# Shaping an antibody Fv around a glutaredoxin's loop tryptophan

A tryptophan on a surface loop, next to an arginine-rich helix, was the most distinctive residue of this site. The target was a glutaredoxin family protein from Ignavibacteriota, and the binder was an antibody Fv. All structures and binding outcomes here were computed, and none came from an assay.

Target sequence: MENITVYSTTWCGDCRRTKRFLNDRGISFEEIDIDQDPASAQRVIDWSGGRRVIPTIKIDCESKPAAVILHNPPLAALAEVLGL

Starting Fv: VH: QVQLVQSGAEVKKPGASVKVSCKASGYTFTDDQISWVRQAPGQGIEWMGWIYPGSDKTNYAQKVQGRVTMTTDRSTSTAYMDLRSLRSDDTAVYYCARNKLPDGYDPDDDYGMDVWGQGTTVTVSS VL: DVVMTQSPLSLPVTLGQPASISCRSSQSVLFYSGNNDLNWFQQRPGQSPRRLIYKVSNLASGVPDRFSGSGSGTDFTLKISRVEAEDVGFYYCMQSDNLYSTFGGGTKVEIK

Predicted starting complex, target first:
Amino acid sequence: MENITVYSTTWCGDCRRTKRFLNDRGISFEEIDIDQDPASAQRVIDWSGGRRVIPTIKIDCESKPAAVILHNPPLAALAEVLGL
Amino acid sequence: QVQLVQSGAEVKKPGASVKVSCKASGYTFTDDQISWVRQAPGQGIEWMGWIYPGSDKTNYAQKVQGRVTMTTDRSTSTAYMDLRSLRSDDTAVYYCARNKLPDGYDPDDDYGMDVWGQGTTVTVSS
Amino acid sequence: DVVMTQSPLSLPVTLGQPASISCRSSQSVLFYSGNNDLNWFQQRPGQSPRRLIYKVSNLASGVPDRFSGSGSGTDFTLKISRVEAEDVGFYYCMQSDNLYSTFGGGTKVEIK
């Protein structure tokens, strides 16, 4: 079981593309608009080592001890991580 | 057809401000970003920033941060770039461009700075 | 900050011959994204810029197929297979991410 969170903004083209890809495949995700959530914006920056990278995709899998954090990944790489 | 029409040429003195307009037509104004760039005489193109009319979110180039304000009027589909505390090295042609955002993830999807305004010459001289 | 460096700065060309313009970024454009958001623009004398190439190698609508783009990572190339008189002007590469855009310094193409 995977819990997916997409950290995004409304003005981001890559965010639109990623969300459209997930939606077309019926994949559920929580969406956080980091323009509206400073704590989440800071987490995104911390995960990237200092850059506000969007979209940032956090994937929590029950079979793994740590979340996978993807920084604006190519859709092929996102698909691979998700077993698509 | 998508079109961006800019305001006319301006002559200003150092220390003044200039506000350039960019009227958009032929698409849904709130769907895409408007980018602003400038080009000094005989020089290359310098990116100044963008505004997203859907939320009025802005992002400015570091060089002009603190002197520039970008705004929109959604009722007239017009973007504005206001540059304050003008100096002689702000003399340039100023362009707006639509930064078209993708609608999906099709590899053939055509997005980016696809439509440009005609340019607005701003001259800053004593 | 990403710096985009073009070479050559001036490119005299013979009509009908190929031409090649190089663009190099100070940082890989693929580091945090698989999206190659590298663009090429043409600016004819006295005109606004016109987009030629988007996403490294995609030809913009209405652009002749004698133009092509290639490259990856930090090194990108615009090629004109057979230069025509209307190709005179300035050419710029531009790298974008979701926040910033950075133009190269430009390459002047002129007929010798």

H: and L: mark the binder's heavy and light chains, and unprefixed residues belong to the target. Numbering is sequential along each chain.

In the starting model, H:Trp50, H:Tyr52, H:Lys57, H:Leu101 and L:Leu99 surrounded Trp11. H:Tyr105 in CDR-H3 lay against Arg17, Arg20, Phe21, Asp24 and Leu75, hydrogen-bonding to Asp24 and Arg25. L:Asn98 in CDR-L3 bonded to Asp14 and the Ile54 backbone. Each variant was built on the baseline, meaning the best design so far, and compared with it.

## 1. H:Asp31Gln, H:Gln33Met, L:Ser33Arg

These substitutions left the modelled interaction about the same, and the baseline stayed. In CDR-H1, H:Gln31 kept the bond to Arg16, which used the binder's backbone. H:Met33 gave up a hydrogen bond to the Trp11 backbone, and L:Arg33 in CDR-L1 put positive charge near Arg17. The contacts did not explain why these apparent drawbacks cost so little.

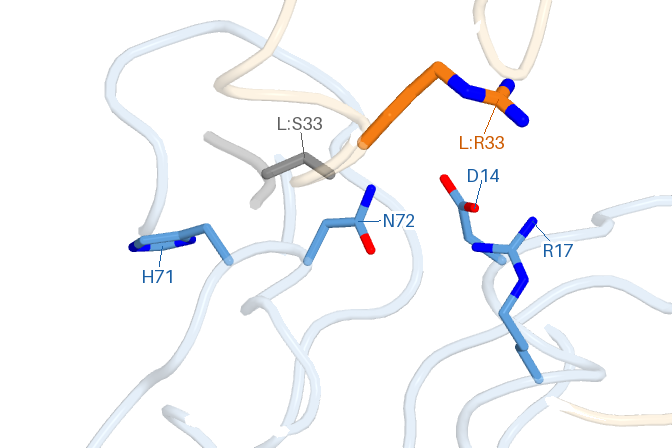
L:Ser33Arg near Asp14, Arg17 and Asn72, with the old side chain gray, the new one orange and target residues blue. Throughout, dashed lines are the polar contacts of just the one model drawn; a bond that most other predictions lack is treated as absent in the text.

## 2. H:Tyr52Phe, H:Leu101Asp, H:Gly104Glu, L:Asn35Asp

The modelled interaction became far weaker, and the Fv could not be placed reliably. H:Tyr52 had hydrogen-bonded to Arg16, which a phenylalanine side chain cannot do. H:Leu101 had covered Trp11, where burying a carboxylate would probably be costly.

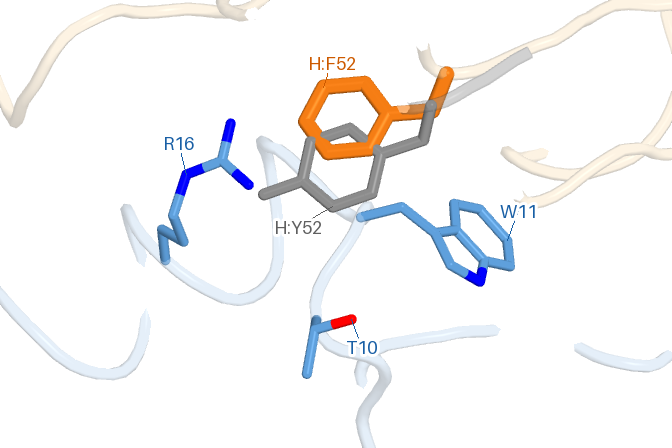
H:Tyr52Phe beside Thr10, Trp11 and Arg16.

## 3. H:Leu101Phe, H:Pro102Leu, H:Tyr111Arg

This CDR-H3 variant weakened the modelled interaction and gave no dependable structure. H:Leu101 had rested against Trp11 and Arg16, and H:Pro102 against Gly13, so larger residues may have fitted poorly. H:Arg111 also put positive charge at a position that had bordered Arg17.

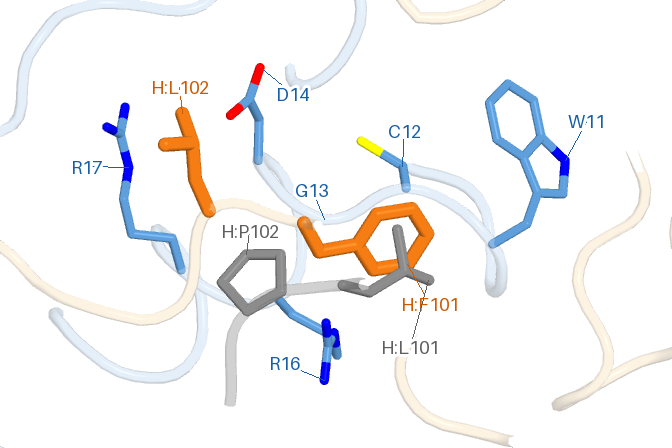
H:Leu101Phe and H:Pro102Leu with Trp11, Gly13, Arg16 and Arg17.

## 4. H:Gln33Tyr, H:Lys57Asn, H:Tyr105Ile, L:Gly34Phe

A much weaker modelled interaction followed, with the binding geometry uncertain. Isoleucine could not reproduce the hydrogen bonds from H:Tyr105 to Asp24 and Arg25, nor asparagine the salt bridge from H:Lys57 to Asp35. Either loss could have contributed.

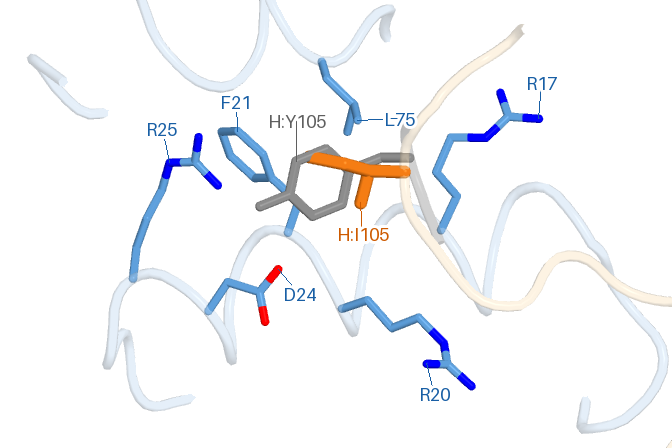
H:Tyr105Ile among Arg20, Phe21, Asp24, Arg25 and Leu75.

## 5. H:Leu101Tyr, H:Gly104Trp, L:Gly34Tyr, L:Asn35Asp

The modelled interaction weakened sharply, leaving no trustworthy complex to inspect. The two glycines had made light contact, H:Gly104 with Arg17 and Arg20 and L:Gly34 with Pro74. Large rings there may have crowded the interface or reshaped the loops.

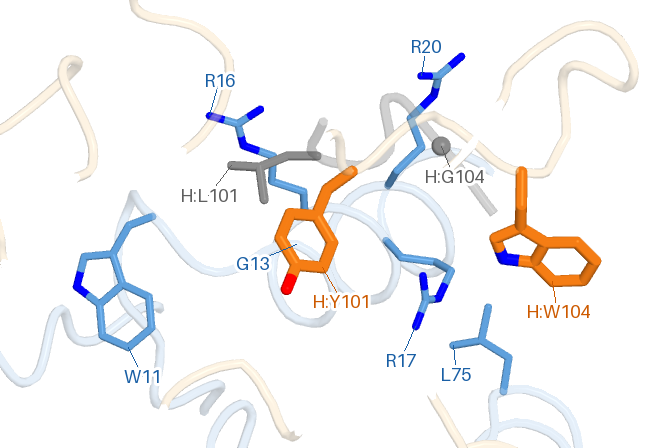
H:Leu101Tyr and H:Gly104Trp laid onto the baseline pose near Trp11, Arg16, Arg17 and Arg20.

## 6. H:Tyr105Thr, L:Tyr32Asn, L:Asn35Phe

Together these made the modelled interaction far weaker, and its geometry was unresolved. Small polar residues replaced the ring against the helix and the CDR-L1 ring against Arg51, Val53 and His71, probably reducing buried surface. Phenylalanine also lacked the amide of L:Asn35, which had bonded to Arg17.

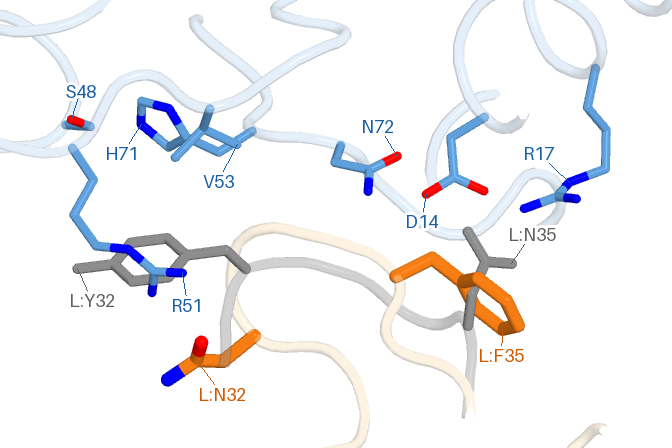
L:Tyr32Asn and L:Asn35Phe laid onto the baseline pose near Arg17, Arg51, Val53 and His71.

## 7. H:Gln33Leu, L:Gly34Pro, L:Asn36Thr

The modelled interaction grew stronger, and this variant became the baseline. Where glycine had only grazed Pro74, L:Pro34 nestled against Asn72, Pro73 and Pro74. Nearby, the L:Tyr32 backbone gained a hydrogen bond to Asn72, and L:Ser33 gained one to Asp14.

H:Leu33 lost the bond to Trp11, and L:Thr36 made no lasting contact. CDR-L1 seemed better seated, perhaps stiffened by proline, but no substitution was tested alone.

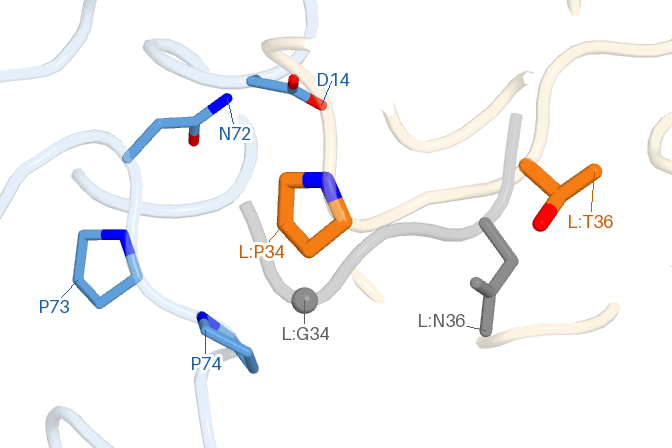
L:Gly34Pro and L:Asn36Thr with Asp14, Asn72, Pro73 and Pro74.

## 8. H:Tyr105Asn, L:Phe31Glu, L:Asn35Asp

Here the modelled interaction was much weaker, with no reliable placement. Asparagine was probably too short to span the H:Tyr105 site, and L:Glu31 removed a ring that had leaned on Arg51. L:Asn35 bonded to Asp14 in this baseline, so aspartate risked repulsion.

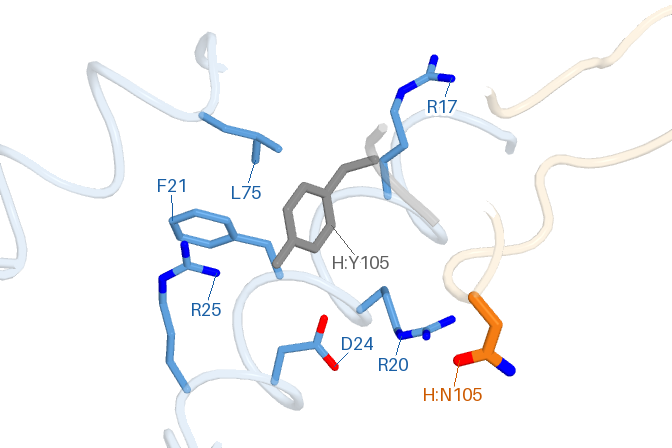
H:Tyr105Asn laid onto the baseline pose among Arg20, Phe21, Asp24 and Arg25.

## 9. L:Tyr32Asn, L:Pro34Gly, L:Leu99Val

The modelled interaction hardly changed, so the baseline was retained. L:Asn32 traded the Arg51 contacts for a bond to the His71 backbone, L:Gly34 lost most of proline's packing, and L:Val99 still met Trp11. That this reversal was tolerated argued against crediting proline alone for variant 7.

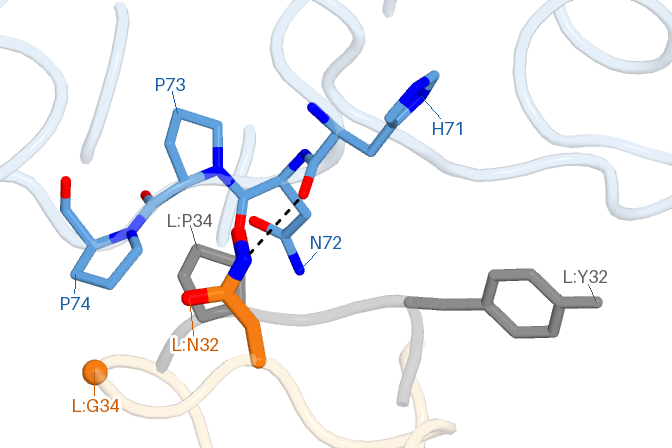
L:Tyr32Asn and L:Pro34Gly near His71, Asn72 and Pro74, with the baseline laid onto the new pose.

## 10. H:Ser55Asn, H:Gly104Leu, H:Tyr105Phe

This set greatly weakened the modelled interaction and yielded no credible arrangement. H:Phe105 kept the ring but lacked the hydroxyl for bonding to Asp24 and Arg25. That loss may have mattered, as might the bulk of H:Leu104 near Arg17 and Arg20.

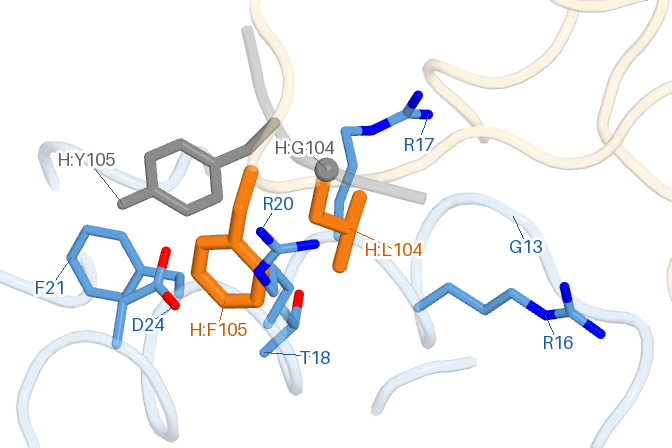
H:Tyr105Phe and H:Gly104Leu laid onto the baseline pose near Arg17, Arg20, Phe21 and Asp24.

## 11. H:Lys57His, H:Gly104Thr, L:Leu99Glu

A stronger modelled interaction made this the new baseline. H:His57 in CDR-H2 stayed against Trp11 but lost lysine's salt bridge to Asp35. L:Glu99 met Trp11 as leucine had, and H:Thr104 only skimmed Arg17 and Arg20. These contacts did not account for the gain.

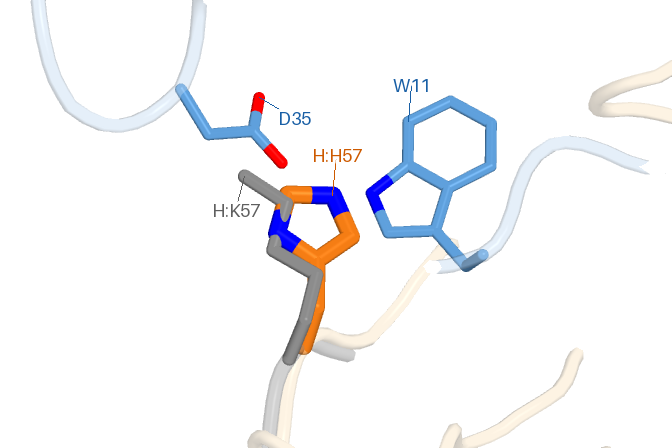
H:Lys57His beside Trp11 and Asp35.

## 12. H:Leu101Ile, H:Asp103Ser, L:Pro34Leu, L:Asn98Thr

The modelled interaction came out far weaker. Both heavy-chain replacements kept their contacts, which pointed toward the light chain. The shorter, branched L:Thr98 lost asparagine's hydrogen bonds to Asp14 and Ile54, while L:Leu34 merely brushed Asn72. The bonds from L:Asn35 to Asp14 and H:Tyr111 to Arg17 also disappeared.

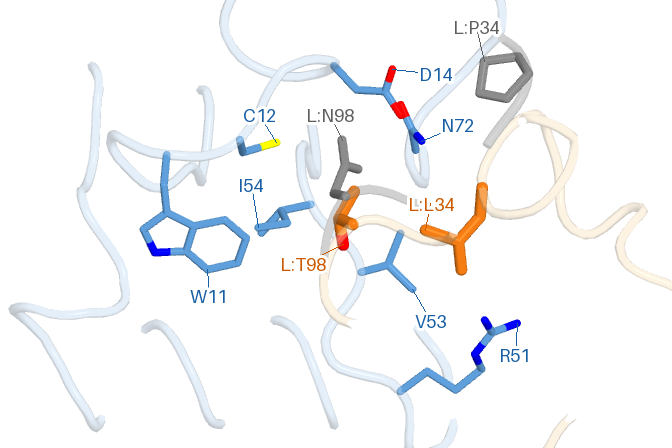
L:Asn98Thr and L:Pro34Leu with Cys12, Asp14, Ile54 and Asn72.

## 13. H:Tyr105Asp, H:Pro107Glu, L:Asn98Pro

With these substitutions the modelled interaction got weaker. H:Asp105 touched Phe21 and formed a salt bridge with Arg25, but covered less of the helix and sat near the like-charged Asp24. L:Pro98, unable to donate hydrogen bonds, lost the links to Asp14 and Ile54. H:Glu107 scarcely reached Arg17.

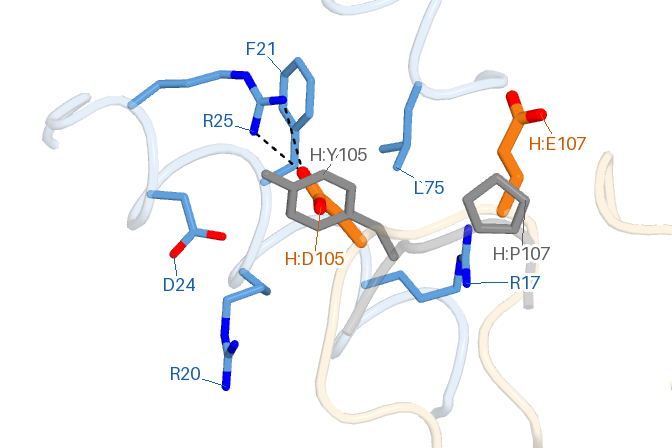
H:Tyr105Asp and H:Pro107Glu with Arg17, Phe21, Asp24 and Arg25.

## 14. H:Pro102Tyr, H:Tyr105Arg, H:Tyr111Leu, L:Tyr32Leu

The result was a much weaker modelled interaction. H:Tyr102 spread across Arg16, Arg17 and Arg20, but H:Arg105 kept only a marginal contact with Arg20, plausibly repelled by the basic helix. H:Leu111 lost the bond to Arg17, and L:Leu32 let go of Arg51 and Asn72.

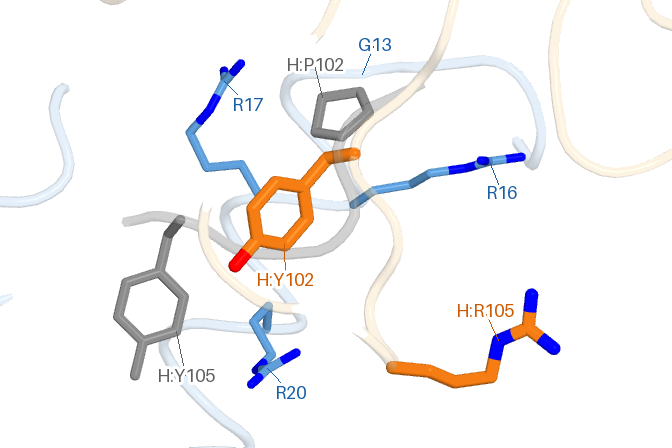
H:Tyr105Arg and H:Pro102Tyr near Arg16, Arg17 and Arg20, with the baseline laid onto the new pose.

## 15. H:Trp50Phe, H:Leu101Tyr, H:Tyr105Ile, L:Ser33Tyr

This combination left the modelled interaction far weaker. H:Phe50 still met Trp11, and H:Tyr101 added bonds to the Thr10 and Trp11 backbone. However, H:Ile105 lost the Asp24 and Arg25 bonds, and L:Tyr33 lost the Asp14 bond. Hydrogen bonds to Arg16 and Arg17 vanished too, so the polar losses apparently outweighed the gains.

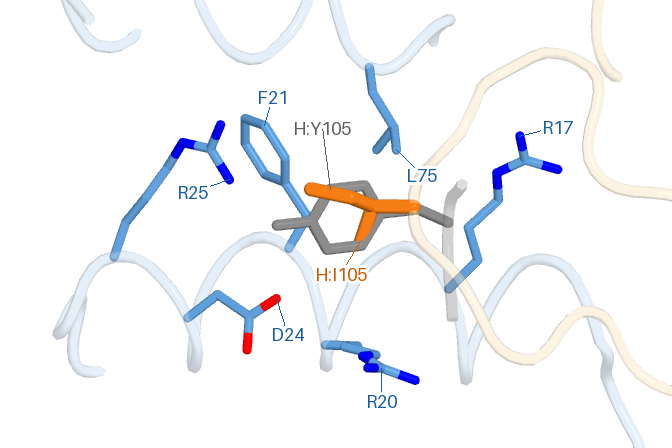
H:Tyr105Ile with Arg17, Arg20, Phe21, Asp24, Arg25 and Leu75.

## 16. H:Ser55Asn, H:Pro107Glu, H:Tyr111Asp, L:Leu59Arg

The modelled interaction strengthened, and all four substitutions entered the baseline. H:Asn55, longer than serine, reached Thr10 with a hydrogen bond. H:Asp111 replaced tyrosine's packing and hydrogen bond at Arg17 with a salt bridge. Either could have helped, while H:Glu107 and L:Arg59 made no persistent contact. The gain came although H:Tyr105 lost its Asp24 bond and L:Lys55 lay near the like-charged Arg17.

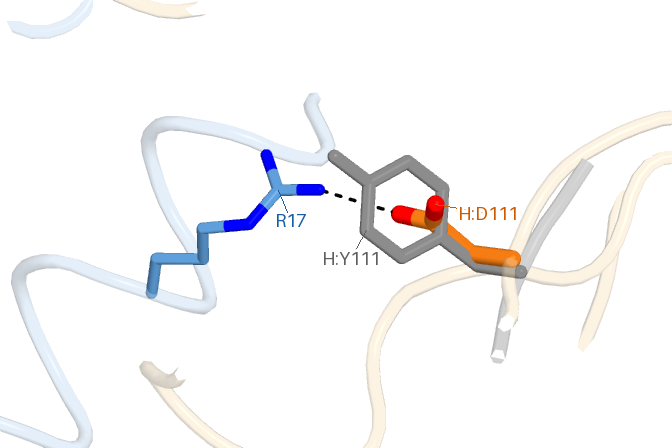
H:Tyr111Asp beside Arg17.

## 17. H:Asp103Ser, H:Asp111Ile, L:Tyr32His

The modelled interaction held roughly steady, and the baseline stood. H:Ser103 and L:His32 preserved their backbone bonds to Arg20 and Asn72, respectively, though histidine lost the packing against Arg51 and Val53. H:Ile111 gave up the Arg17 salt bridge, suggesting that it was dispensable.

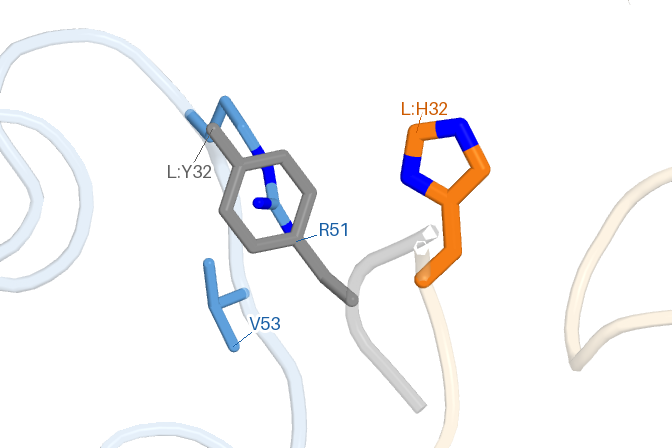
L:Tyr32His beside Arg51 and Val53.

## 18. H:Asn55Gly, H:Asp103Ile, L:Leu30Ala, L:Ser33Lys

These changes weakened the modelled interaction and were not kept. H:Gly55 lost the Thr10 bond, while H:Ile103 retained its backbone bond to Arg20. L:Lys33 formed a salt bridge with Asp14 but also approached Arg17, which may have offset the attraction. Elsewhere, L:Asn35 lost its Asp14 bond and H:Leu101 its packing against Trp11.

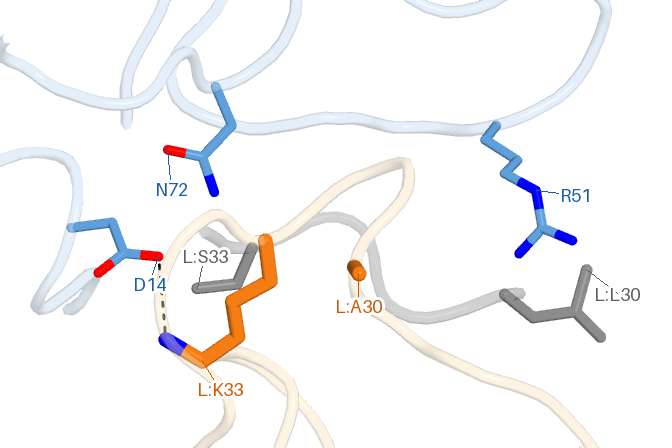
L:Ser33Lys and L:Leu30Ala with Asp14, Arg51 and Asn72.

## The final design and what the target wants

Variant 16 was the best overall, with a confidently predicted interface and a modelled interaction far stronger than at the start. It carried the substitutions of variants 7, 11 and 16.

Final Fv: VH: QVQLVQSGAEVKKPGASVKVSCKASGYTFTDDLISWVRQAPGQGIEWMGWIYPGNDHTNYAQKVQGRVTMTTDRSTSTAYMDLRSLRSDDTAVYYCARNKLPDTYDEDDDDGMDVWGQGTTVTVSS VL: DVVMTQSPLSLPVTLGQPASISCRSSQSVLFYSPNTDLNWFQQRPGQSPRRLIYKVSNRASGVPDRFSGSGSGTDFTLKISRVEAEDVGFYYCMQSDNEYSTFGGGTKVEIK

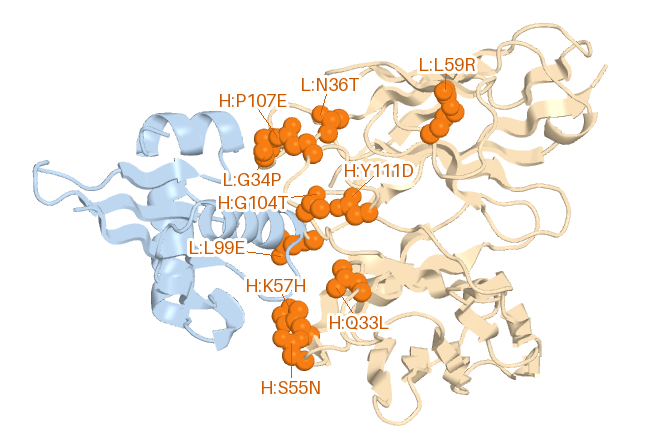
The whole final complex, with the target pale blue, the binder pale orange and side chains that differ from the start as orange spheres.

Substitutions always came in groups, so the preferences at individual positions are inferences. The predictions favored enclosing Trp11 with the rings of H:Trp50, H:Tyr52 and H:His57, alongside the aliphatic H:Leu101. At the rim, H:Asn55 bonded to Thr10 and L:Glu99 paired with Arg52.

On the helix they favored H:Tyr105, whose ring and hydroxyl combined broad packing with a bond to Arg25. Around Asp14 they favored small, neutral hydrogen-bonding residues: L:Ser33, L:Asn35 and L:Asn98. L:Pro34 fitted the Asn72 to Pro74 loop, though glycine was tolerated. Backbone contacts, such as those from H:Asp31 and H:Asp103, survived changes of side chain.

The predictions argued against replacing H:Leu101, H:Tyr105, L:Asn35 or L:Asn98, since every variant that did so had a weaker modelled interaction. They also gave no support to bulky residues in place of H:Thr104, or to substituting lysine or arginine next to Arg17.